The target is FabZ from Flavobacteriaceae, a dehydratase of bacterial fatty acid synthesis.

Target sequence: MNVFTKKITDKDFIGKLIPQKAPFVMVDKLLHFEEKKVVAGLTISEENIFSQNNKFTAPGLIEHMAQTVALYTGYQFFLKEEKAPIGYIGAIKKAEIFELPLVGTELKTTATILHDIMGVTLVAIETECDGKIIAASEMKTVLAN

Starting antibody Fv: VH: QVQLQESGPGLVKPSETLSLTCTVSGFSIKYYGWHWVRQAPGKGLEWLGVIIFPDLTYYNTPFTSRLTISVDTSKNQFSLKLSSVTAADTAVYYCARAEEGGFEHWGQGTLVTVSS VL: EIVLTQSPDFQSVTPKEKVTITCRASQSVSSYLHWYQQKPDQSPKLLIKHTSELLSGIPSRFSGSGSGTDFTLTINSLEAEDAATYYCQQNKNAFRTFGQGTKLEIK

Predicted complex (target, then binder):
């Protein structure tokens, strides 16, 4: 059921939906949400801990992708008014970084739930910058009881 | 402890706007969902909608065109406006809060009668 | 929309009897189902959350069970004060719904 009605750009609100805290927050927008899909954003700042030589680093992109998945779970439980479970990245598969984006640009990352079986979720993730796919991965996540 | 209190006119004329306020005491209205539920005389409970601070709203489908829920953080209040009312909107209106699970906290309810 | 259908709509019961009220959901709500008691001219009172979690201060004669689409509220050895209307309610997503209610009266 799609219950998403408005993009969310309040950084304090976004921060409450994920377990990471400043300065390790690598998502700042919720652009779309539906049953098996989330779209997150990040404006890359010079002050970001993963910004180096005017570019966002590969570890930063991977963390941004992971936090996009965390944002999906956080918002899902937020809508139920239930406590979100703690999740872990159990595996990162097929990680590909095609380009490192510049400071000042915006990332748009789509995470699609491929399978969700017994608390283990397989997610396909693509990151865009300026309409161009610059990174992709698959992640397996596991919820803690 | 958390207390919820509805206030507003008990009589509203047909075609006008029903307007109610819920005052929240003992807890900050920020970052939680705040609900309106109503009950027509002799009938069951009907969920109207929720606002999650600051302005994220979800309305029960029959009410999407007539219902507005809003927050005033300076007064620690949230409000209901229901436009174009008819006799079918006569009901006891409750404000309620859920934290994890069901609605643990309810206001006392206020009867609103729609009549000329 | 997730529709909750309670059964029965009404029941006249004798004190000390076991009473069972059912709630059937039109689609799975997992365990996100709650039970309320409402007495005349009072606000609803949460009895059980998440199917079977009895709230503090609620007598142990109340219990809940079920999962997915089929849920049950049980009152073991009914007392006169239990005469009320009972509702189920789900929070599977942002859109909440209530069952139509079950009224219990003392015979």
């Amino acid at each position: 059921m799609n219950v998403f009605t408005k993009k969310i750009t309040d950084k304090d609100f976004i921060g409450k939906l994920i377990p990471q805290k400043a300065p390790f927050v690598m998502v700042d927008k919720l652009l779309h949400f539906e049953e098996k899909k989330v779209v997150a954003g990040l404006t890359i700042s010079e002050e970001n801990i993963f910004s180096q030589n005017n570019k966002f680093t590969a570890p930063g992109l991977i963390e941004h992708m992971a936090q996009t998945v965390a944002l999906y779970t956080g918002y899902q439980f937020f809508l139920k008014e239930e406590k979100a479970p703690i999740g872990y990245i159990g595996a990162i598969k097929k990680a590909e970084i095609f380009e490192l984006p510049l400071v000042g640009t915006e990332l748009k990352t789509t995470a699609t739930i491929l399978h969700d079986i017994m608390g283990v979720t397989l997610v396909a993730i693509e990151t865009e910058c300026d309409g161009k796919i610059i990174a992709a991965s698959e992640m397996k996540t596991v919820l803690a009881n | 402890q958390v207390q919820l209190q509805e206030s507003g006119p008990g009589l509203v004329k047909p075609s006008e706007t029903l307007s109610l306020t819920c005052t929240v005491s003992g807890f900050s209205i920020k970052y939680y969902g705040w609900h309106w539920v109503r009950q027509a005389p002799g009938k069951g409970l009907e969920w109207l909608g929720v606002i999650i601070f600051p302005d994220l709203t979800y309305y029960n489908t029959p009410f999407t065109s007539r219902l507005t829920i809003s927050v005033d953080t300076s007064k620690n209040q949230f409000s209901l406006k229901l436009s174009s009312v008819t006799a079918a909107d006569t009901a006891v209106y409750y404000c309620a809060r859920a934290e994890e699970g069901g609605f643990e906290h309810w206001g006392q309810g206020t009867l609103v009668t729609v009549s000329s | 929309e997730i529709v909750l259908t309670q059964s029965p709509d009404f029941q006249s019961v004798t004190p000390k009897e076991k009473v069972t009220i059912t709630c059937r959901a039109s689609q799975s709500v997992s365990s996100y189902l709650h039970w309320y008691q409402q007495k005349p001219d009072q606000s609803p009172k949460l009895l059980i959350k998440h199917t079977s979690e009895l709230l503090s201060g609620i007598p142990s004669r109340f219990s809940g069970s079920g999962s997915g689409t089929d849920f049950t509220l049980t009152i073991n050895s009914l007392e006169a004060e239990d005469a009320a209307t009972y509702y189920c309610q789900q929070n599977k997503n942002a859109f909440r719904t209530f069952g139509q209610g079950t009224k219990l009266e003392i015979k």

The site combines the target's N-terminal region, Met1 to Lys16, with a helix and loop spanning Tyr75 to Lys83. Binder residues carry H: (heavy chain) or L: (light chain) and are numbered sequentially along each chain; target residues have no prefix. All structures and binding outcomes here are computed, not measured.

## Candidate 1

The mutations are H:H35R, L:A94E and L:R96E. H:His35 hydrogen-bonds to Glu81, L:Ala94 touches Leu79, and L:Arg96 pairs with Glu81 while bonding to the Leu79 and Lys80 backbone. Predicted binding is far weaker. No reliable pose emerges, possibly because the added acids repel Glu81.

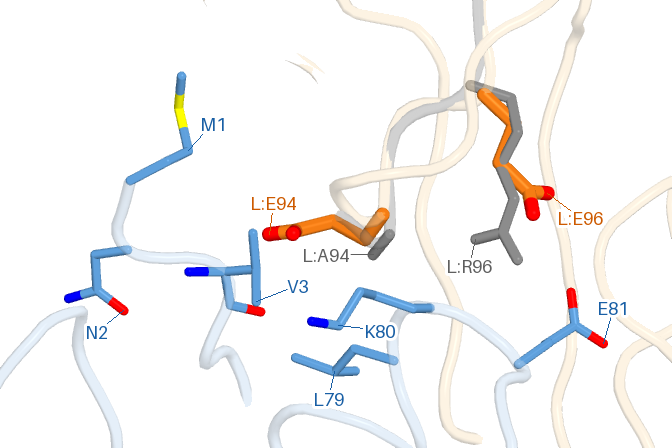
L:R96E and L:A94E overlaid on the earlier pose, with old side chains gray, new ones orange, and target residues including Leu79, Lys80 and Glu81 blue. Dashes in these pictures mark polar contacts in a single prediction; the description keeps to bonds found in a majority of the models.

## Candidate 2

H:H35A, H:I52F and H:G101Y replace the histidine bonded to Glu81, an isoleucine against Phe78, and a glycine grazing Glu81 and Glu82. The modelled interaction gets much weaker. Without a dependable pose, a lost hydrogen bond and crowding near Glu81 are only guesses.

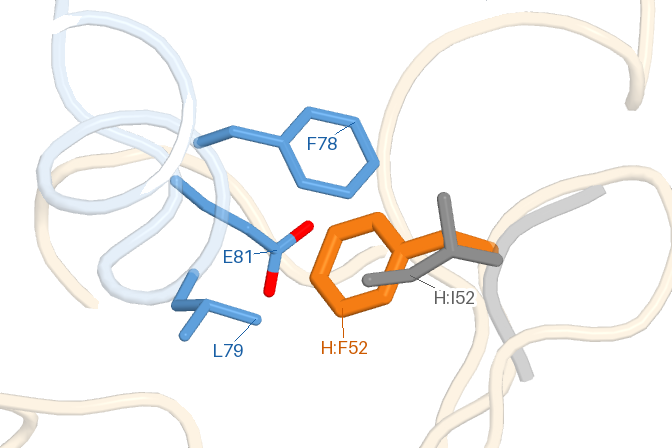
H:I52F overlaid on the earlier pose beside Phe78, Leu79 and Glu81.

## Candidate 3

H:I52F now comes with H:A98I. H:Ile52 rests on Phe78, and H:Ala98 scarcely reaches Glu81. This candidate is predicted to bind far more tightly and becomes the working design. H:Phe52 retains Phe78, both new side chains press against Glu81, and the L:Lys92 backbone gains a hydrogen bond to Lys80. Together the mutations probably fill space around Glu81.

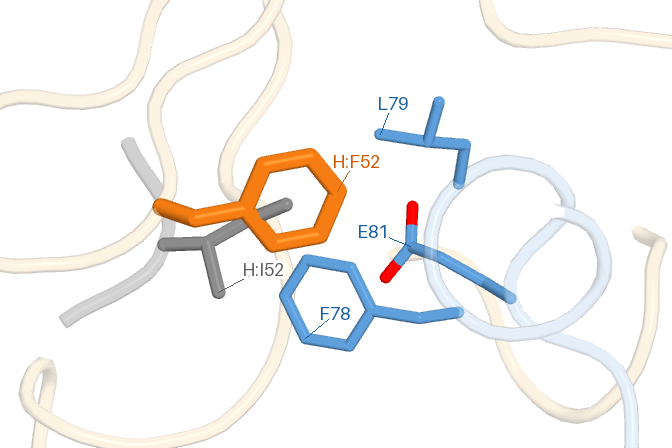
H:I52F with Phe78, Leu79 and Glu81.

## Candidate 4

Next are H:G33A, H:P54N and L:A94L. The H:Gly33 backbone bonds to Glu81, H:Pro54 has no lasting contact, and L:Ala94 meets Leu79. Modelled binding weakens sharply. H:Ala33 touches Glu81 without the bond, H:Asn54 grazes Lys6, and L:Leu94 stays on Leu79. H:Asp55 loses its salt bridge to Lys6. Added bulk may disturb these polar contacts.

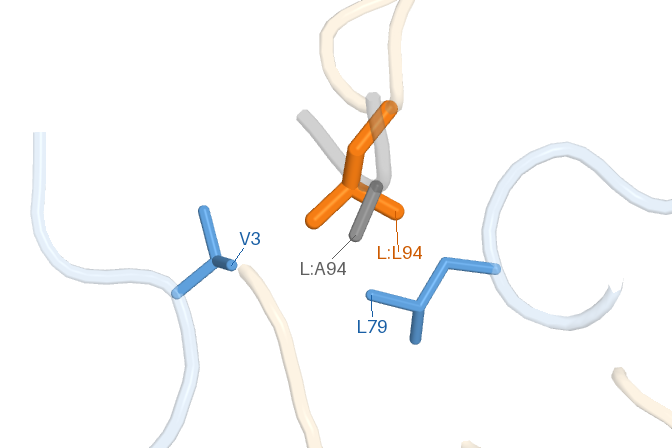
L:A94L with Val3 and Leu79.

## Candidate 5

H:P54N, L:K92D and L:F95P change the unengaged proline, the lysine whose backbone bonds to Lys80, and a ring covering Met1 and Val3. The candidate is predicted to bind more weakly. In a shifted pose H:Asn54 bonds to Tyr75, but both light-chain positions disengage, which likely outweighs that gain.

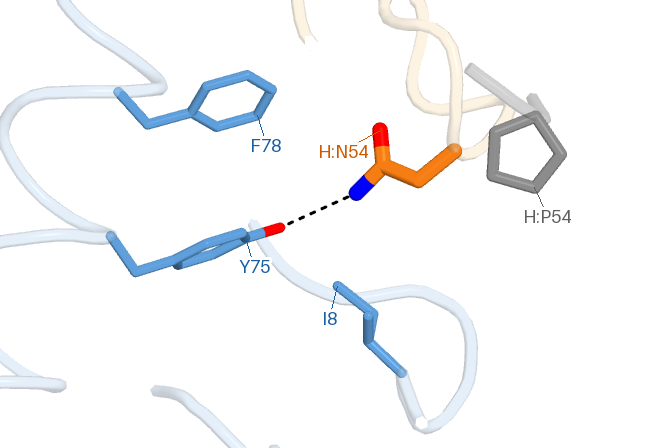
H:P54N near Ile8, Tyr75 and Phe78, with the old binder overlaid on the new pose.

## Candidate 6

This candidate carries H:G33H, L:N93E and L:R96Q. H:Gly33 bonds to Glu81, L:Asn93 skims Met1, Leu79 and Lys80, and L:Arg96 holds Leu79 through Glu81. The modelled interaction gets weaker. The pose moves: H:His33 meets Phe78 and bonds to Glu81, L:Glu93 is unengaged, and L:Gln96 only brushes Glu81. Losing the arginine's network is a plausible cause.

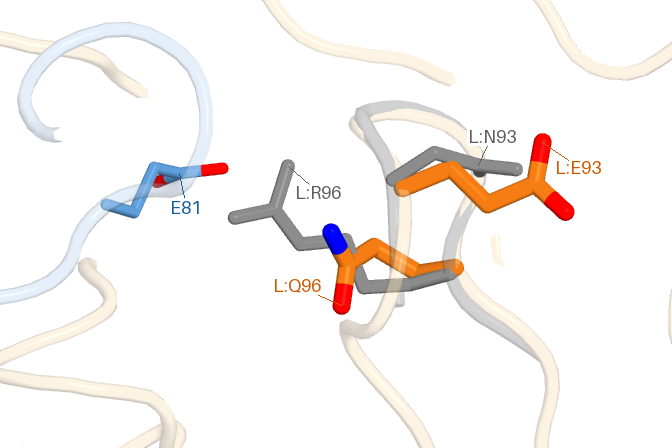
L:R96Q and L:N93E with Glu81, the old binder overlaid on the new pose.

## Candidate 7

H:F53Q, H:P54N and H:Y58F all lie in CDR-H2. H:Phe53 and H:Pro54 lack stable contacts, while H:Tyr58 lies against Val3 and Leu79 and bonds to Tyr75 and the Val3 backbone. The modelled interaction gets stronger, and all three mutations join the working design. H:Gln53 and H:Asn54 reach Phe13, the H:Asn54 backbone bonds to Lys6, and H:Phe58 keeps the nonpolar contacts. These gains seem to outweigh losing the tyrosine's bonds and the H:Asp55 salt bridge.

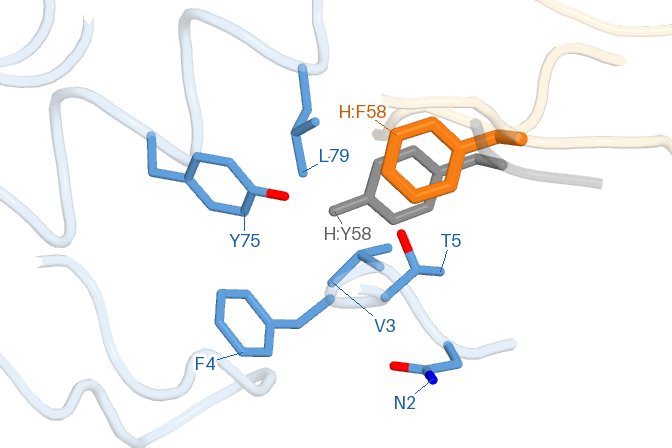
H:Y58F with Val3, Tyr75 and Leu79.

## Candidate 8

H:Q53F and H:L56E replace residues resting on Phe13 and Lys6, respectively. Predicted binding is weaker. H:Phe53 touches Phe13 and Phe78, and H:Glu56 meets Phe4, but H:Asn54 leaves Phe13 and H:Phe58 leaves Val3. The loop as a whole may fit less well.

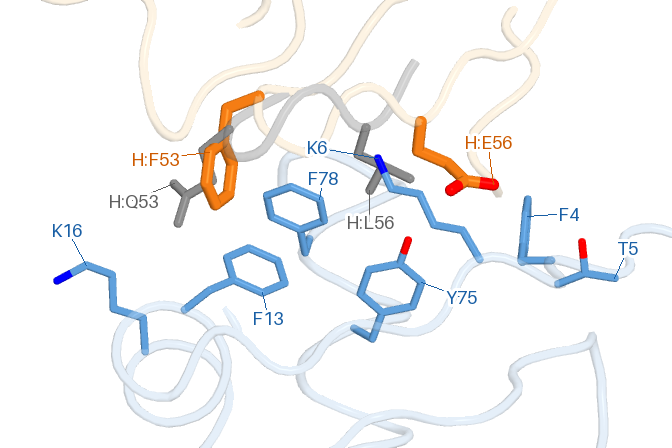
H:L56E and H:Q53F with Phe4, Lys6, Phe13 and Phe78.

## Candidate 9

H:L56E, L:K92D and L:A94L alter residues contacting Lys6, Lys80 and Leu79, respectively. This combination is predicted to bind more weakly. The light-chain positions keep their partners, and H:Glu56 bonds to Tyr75 instead of pairing with Lys6. H:Gln53 loses Phe13 and H:Asn54 its Lys6 bond, again suggesting an unsettled CDR-H2.

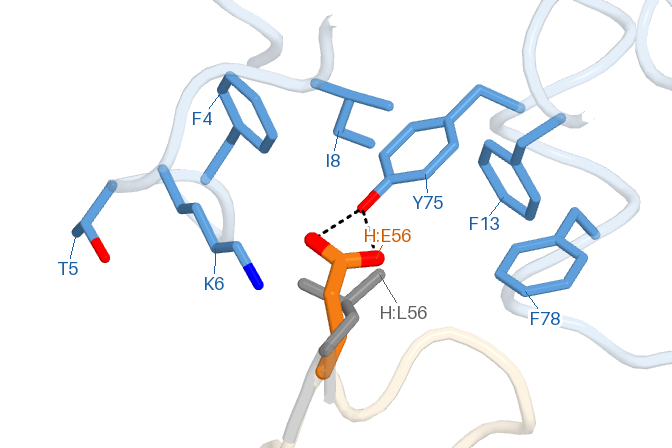
H:L56E with Lys6, Phe13 and Tyr75.

## Candidate 10

Here H:Q53F joins L:K92D and L:A94L, at positions touching Phe13, Lys80 and Leu79. The modelled interaction weakens. H:Phe53 and L:Leu94 preserve their contacts, but L:Asp92 hardly reaches Lys80, H:Asn54 leaves Phe13, and H:Leu56 leaves Lys6. These scattered losses probably add up.

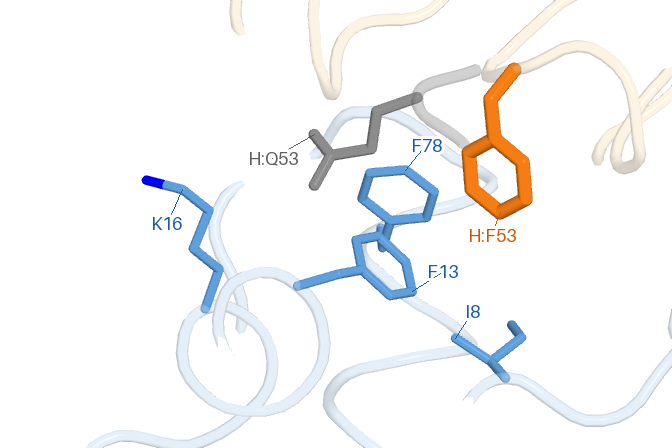
H:Q53F with Phe13, Lys16 and Phe78.

## Candidate 11

The mutations are H:N54Y, H:F58W and L:F95Y. H:Asn54 engages Lys6 and Phe13, H:Phe58 spans Val3 and Leu79, and L:Phe95 covers Met1 through Val3. The prediction is weaker binding. H:Tyr54 adds a bond to Asp10, H:Trp58 trades Val3 for Asn2, and L:Tyr95 merely grazes Asn2. The larger rings may fit the N-terminus poorly.

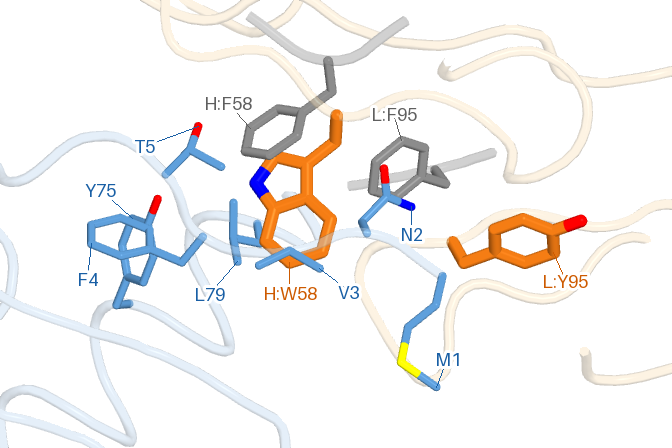
H:F58W and L:F95Y with Met1, Asn2, Val3 and Leu79.

## Candidate 12

H:G33H and H:G101Y replace glycines whose backbones bond to Glu81, and L:F95I replaces the ring over Met1 through Val3. The modelled interaction gets far weaker. H:His33 touches Phe78 and Glu81 without bonding, H:Tyr101 finds no stable partner, and L:Ile95 just brushes Asn2. Side chains at the glycine positions likely hinder the close approach to Glu81.

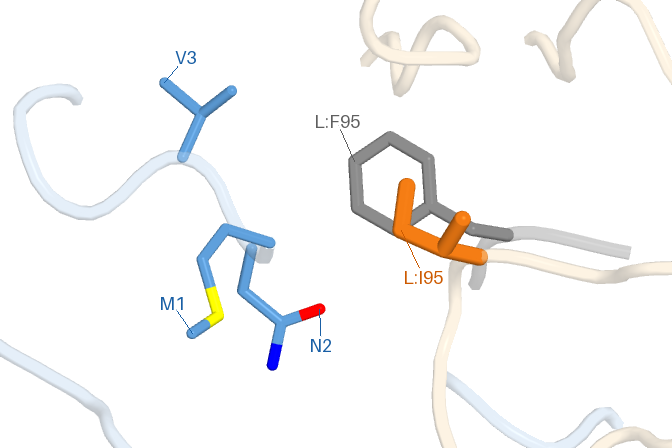
L:F95I with Met1, Asn2 and Val3.

## Candidate 13

Next come H:I98Y, L:H50S and L:F95L. H:Ile98 flanks Glu81, L:His50 bonds to Glu82, and L:Phe95 covers the N-terminus. Predicted binding is about unchanged, and the working design stays. L:Ser50 disengages, but H:Tyr98 bonds to Glu82 while still flanking Glu81, and L:Leu95 finds Phe4. The new contacts apparently compensate for the old.

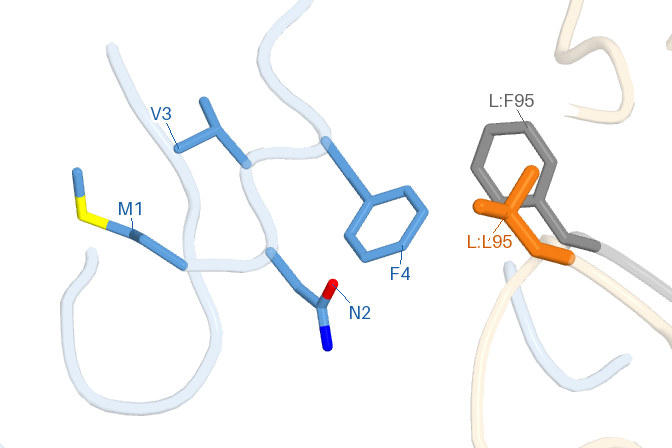
L:F95L with Met1 through Phe4.

## Candidate 14

H:Q53F, H:L56H and L:F95P change residues lying on Phe13, Lys6 and the N-terminus, respectively. The result is predicted to bind much more weakly. In a shifted pose, H:Phe53 meets Phe13 and Phe78, and H:His56 nestles among Val3, Phe4, Tyr75 and Leu79. However, L:Pro95 detaches and H:Asn54 loses Lys6 and Phe13, which probably costs more.

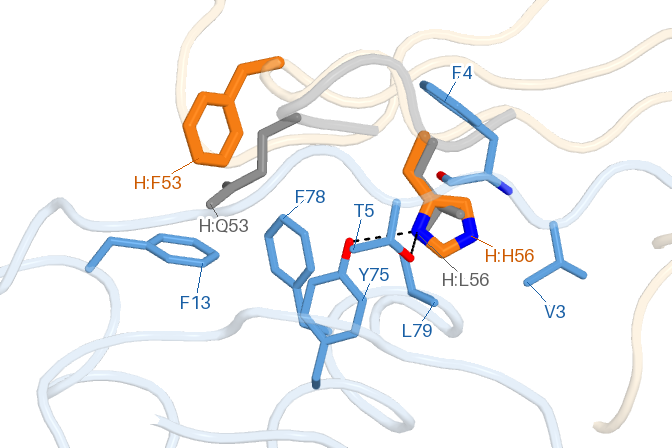
H:L56H and H:Q53F near Phe13, Tyr75 and Phe78, with the old binder overlaid on the new pose.

## Candidate 15

This candidate combines H:F58L, H:E100N and L:A94L. H:Phe58 contacts Val3 and Leu79, H:Glu100 skims Glu81 through Lys83, and L:Ala94 meets Leu79. Modelled binding is far weaker. H:Leu58 touches only Phe4, H:Asn100 bonds to the Lys83 backbone, and L:Leu94 extends to Lys80, which L:Tyr32 releases. Disrupted packing around Leu79 and Lys80 may be responsible.

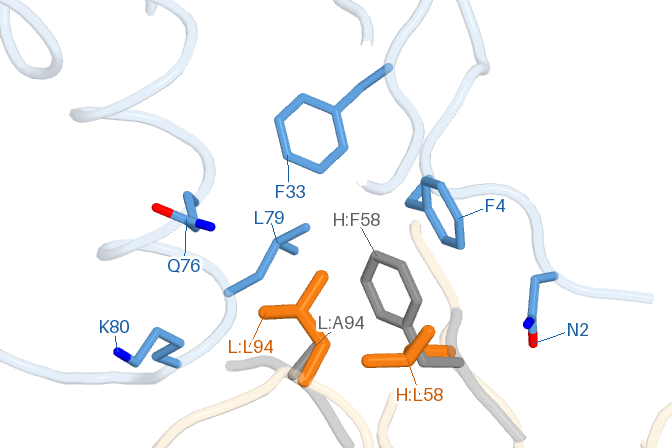
H:F58L and L:A94L near Phe4, Leu79 and Lys80, with the old binder overlaid on the new pose.

## Candidate 16

The mutations are H:Y32K, L:Y32E and L:H50N. H:Tyr32 grazes Glu81, L:Tyr32 lies across Lys80 and Glu82, and L:His50 bonds to Glu82. The modelled interaction holds roughly level, so the working design is kept. H:Lys32 and L:Asn50 make only faint contact. L:Glu32 forms a salt bridge with Lys80, perhaps offset by its proximity to Glu82 and the lost salt bridge between L:Arg96 and Glu81.

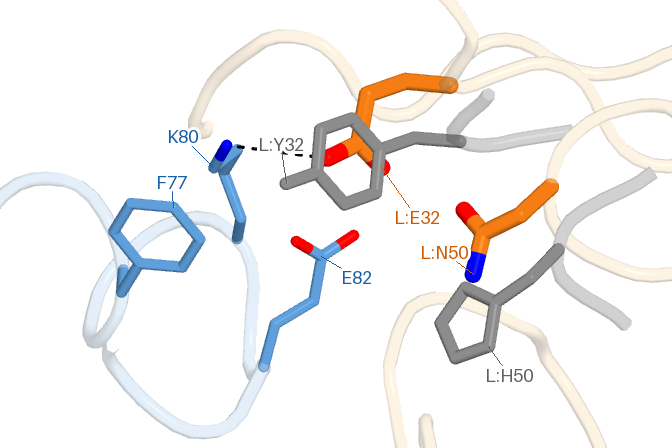
L:Y32E and L:H50N with Phe77, Lys80 and Glu82.

## Final design

The best design is candidate 7, carrying H:I52F, H:F53Q, H:P54N, H:Y58F and H:A98I. It is predicted to bind far more tightly than the start.

Final sequence: VH: QVQLQESGPGLVKPSETLSLTCTVSGFSIKYYGWHWVRQAPGKGLEWLGVIFQNDLTFYNTPFTSRLTISVDTSKNQFSLKLSSVTAADTAVYYCARIEEGGFEHWGQGTLVTVSS VL: EIVLTQSPDFQSVTPKEKVTITCRASQSVSSYLHWYQQKPDQSPKLLIKHTSELLSGIPSRFSGSGSGTDFTLTINSLEAEDAATYYCQQNKNAFRTFGQGTKLEIK

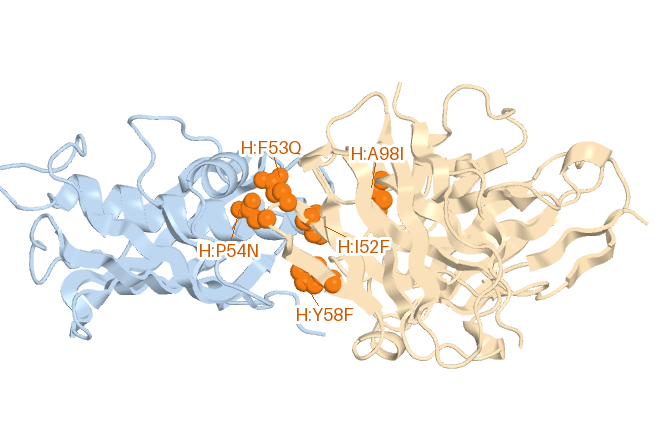
The final complex, with the target pale blue, the binder pale orange, and side chains that differ from the start as orange spheres.

## What the predictions favor

Mutations always come in groups here, so preferences at single positions are inferences.

The predictions favor enclosing Glu81, with bulky H:Phe52 and H:Ile98 alongside it, glycines at H:33 and H:101 offering backbone bonds, and H:His35 and L:Arg96 as polar partners. The arginine also holds the Leu79 and Lys80 backbone. Glu82 suits hydrogen-bonding partners such as L:Asn91 and L:His50, though the histidine appears replaceable.

Val3 and Leu79 favor phenylalanine at H:58 over tryptophan or leucine, with a small alanine at L:94. The N-terminus favors phenylalanine at L:95, although leucine is tolerated in one combination. Phe13 and Lys6 are best served by the amides H:Gln53 and H:Asn54 together with H:Leu56.

The predictions argue against enlarging either glycine or L:Ala94, replacing H:His35 or L:Arg96, restoring phenylalanine at H:53, and placing proline at L:95 or acids at H:56 and L:92. New contacts at the edge of the site seldom make up for disturbing established ones.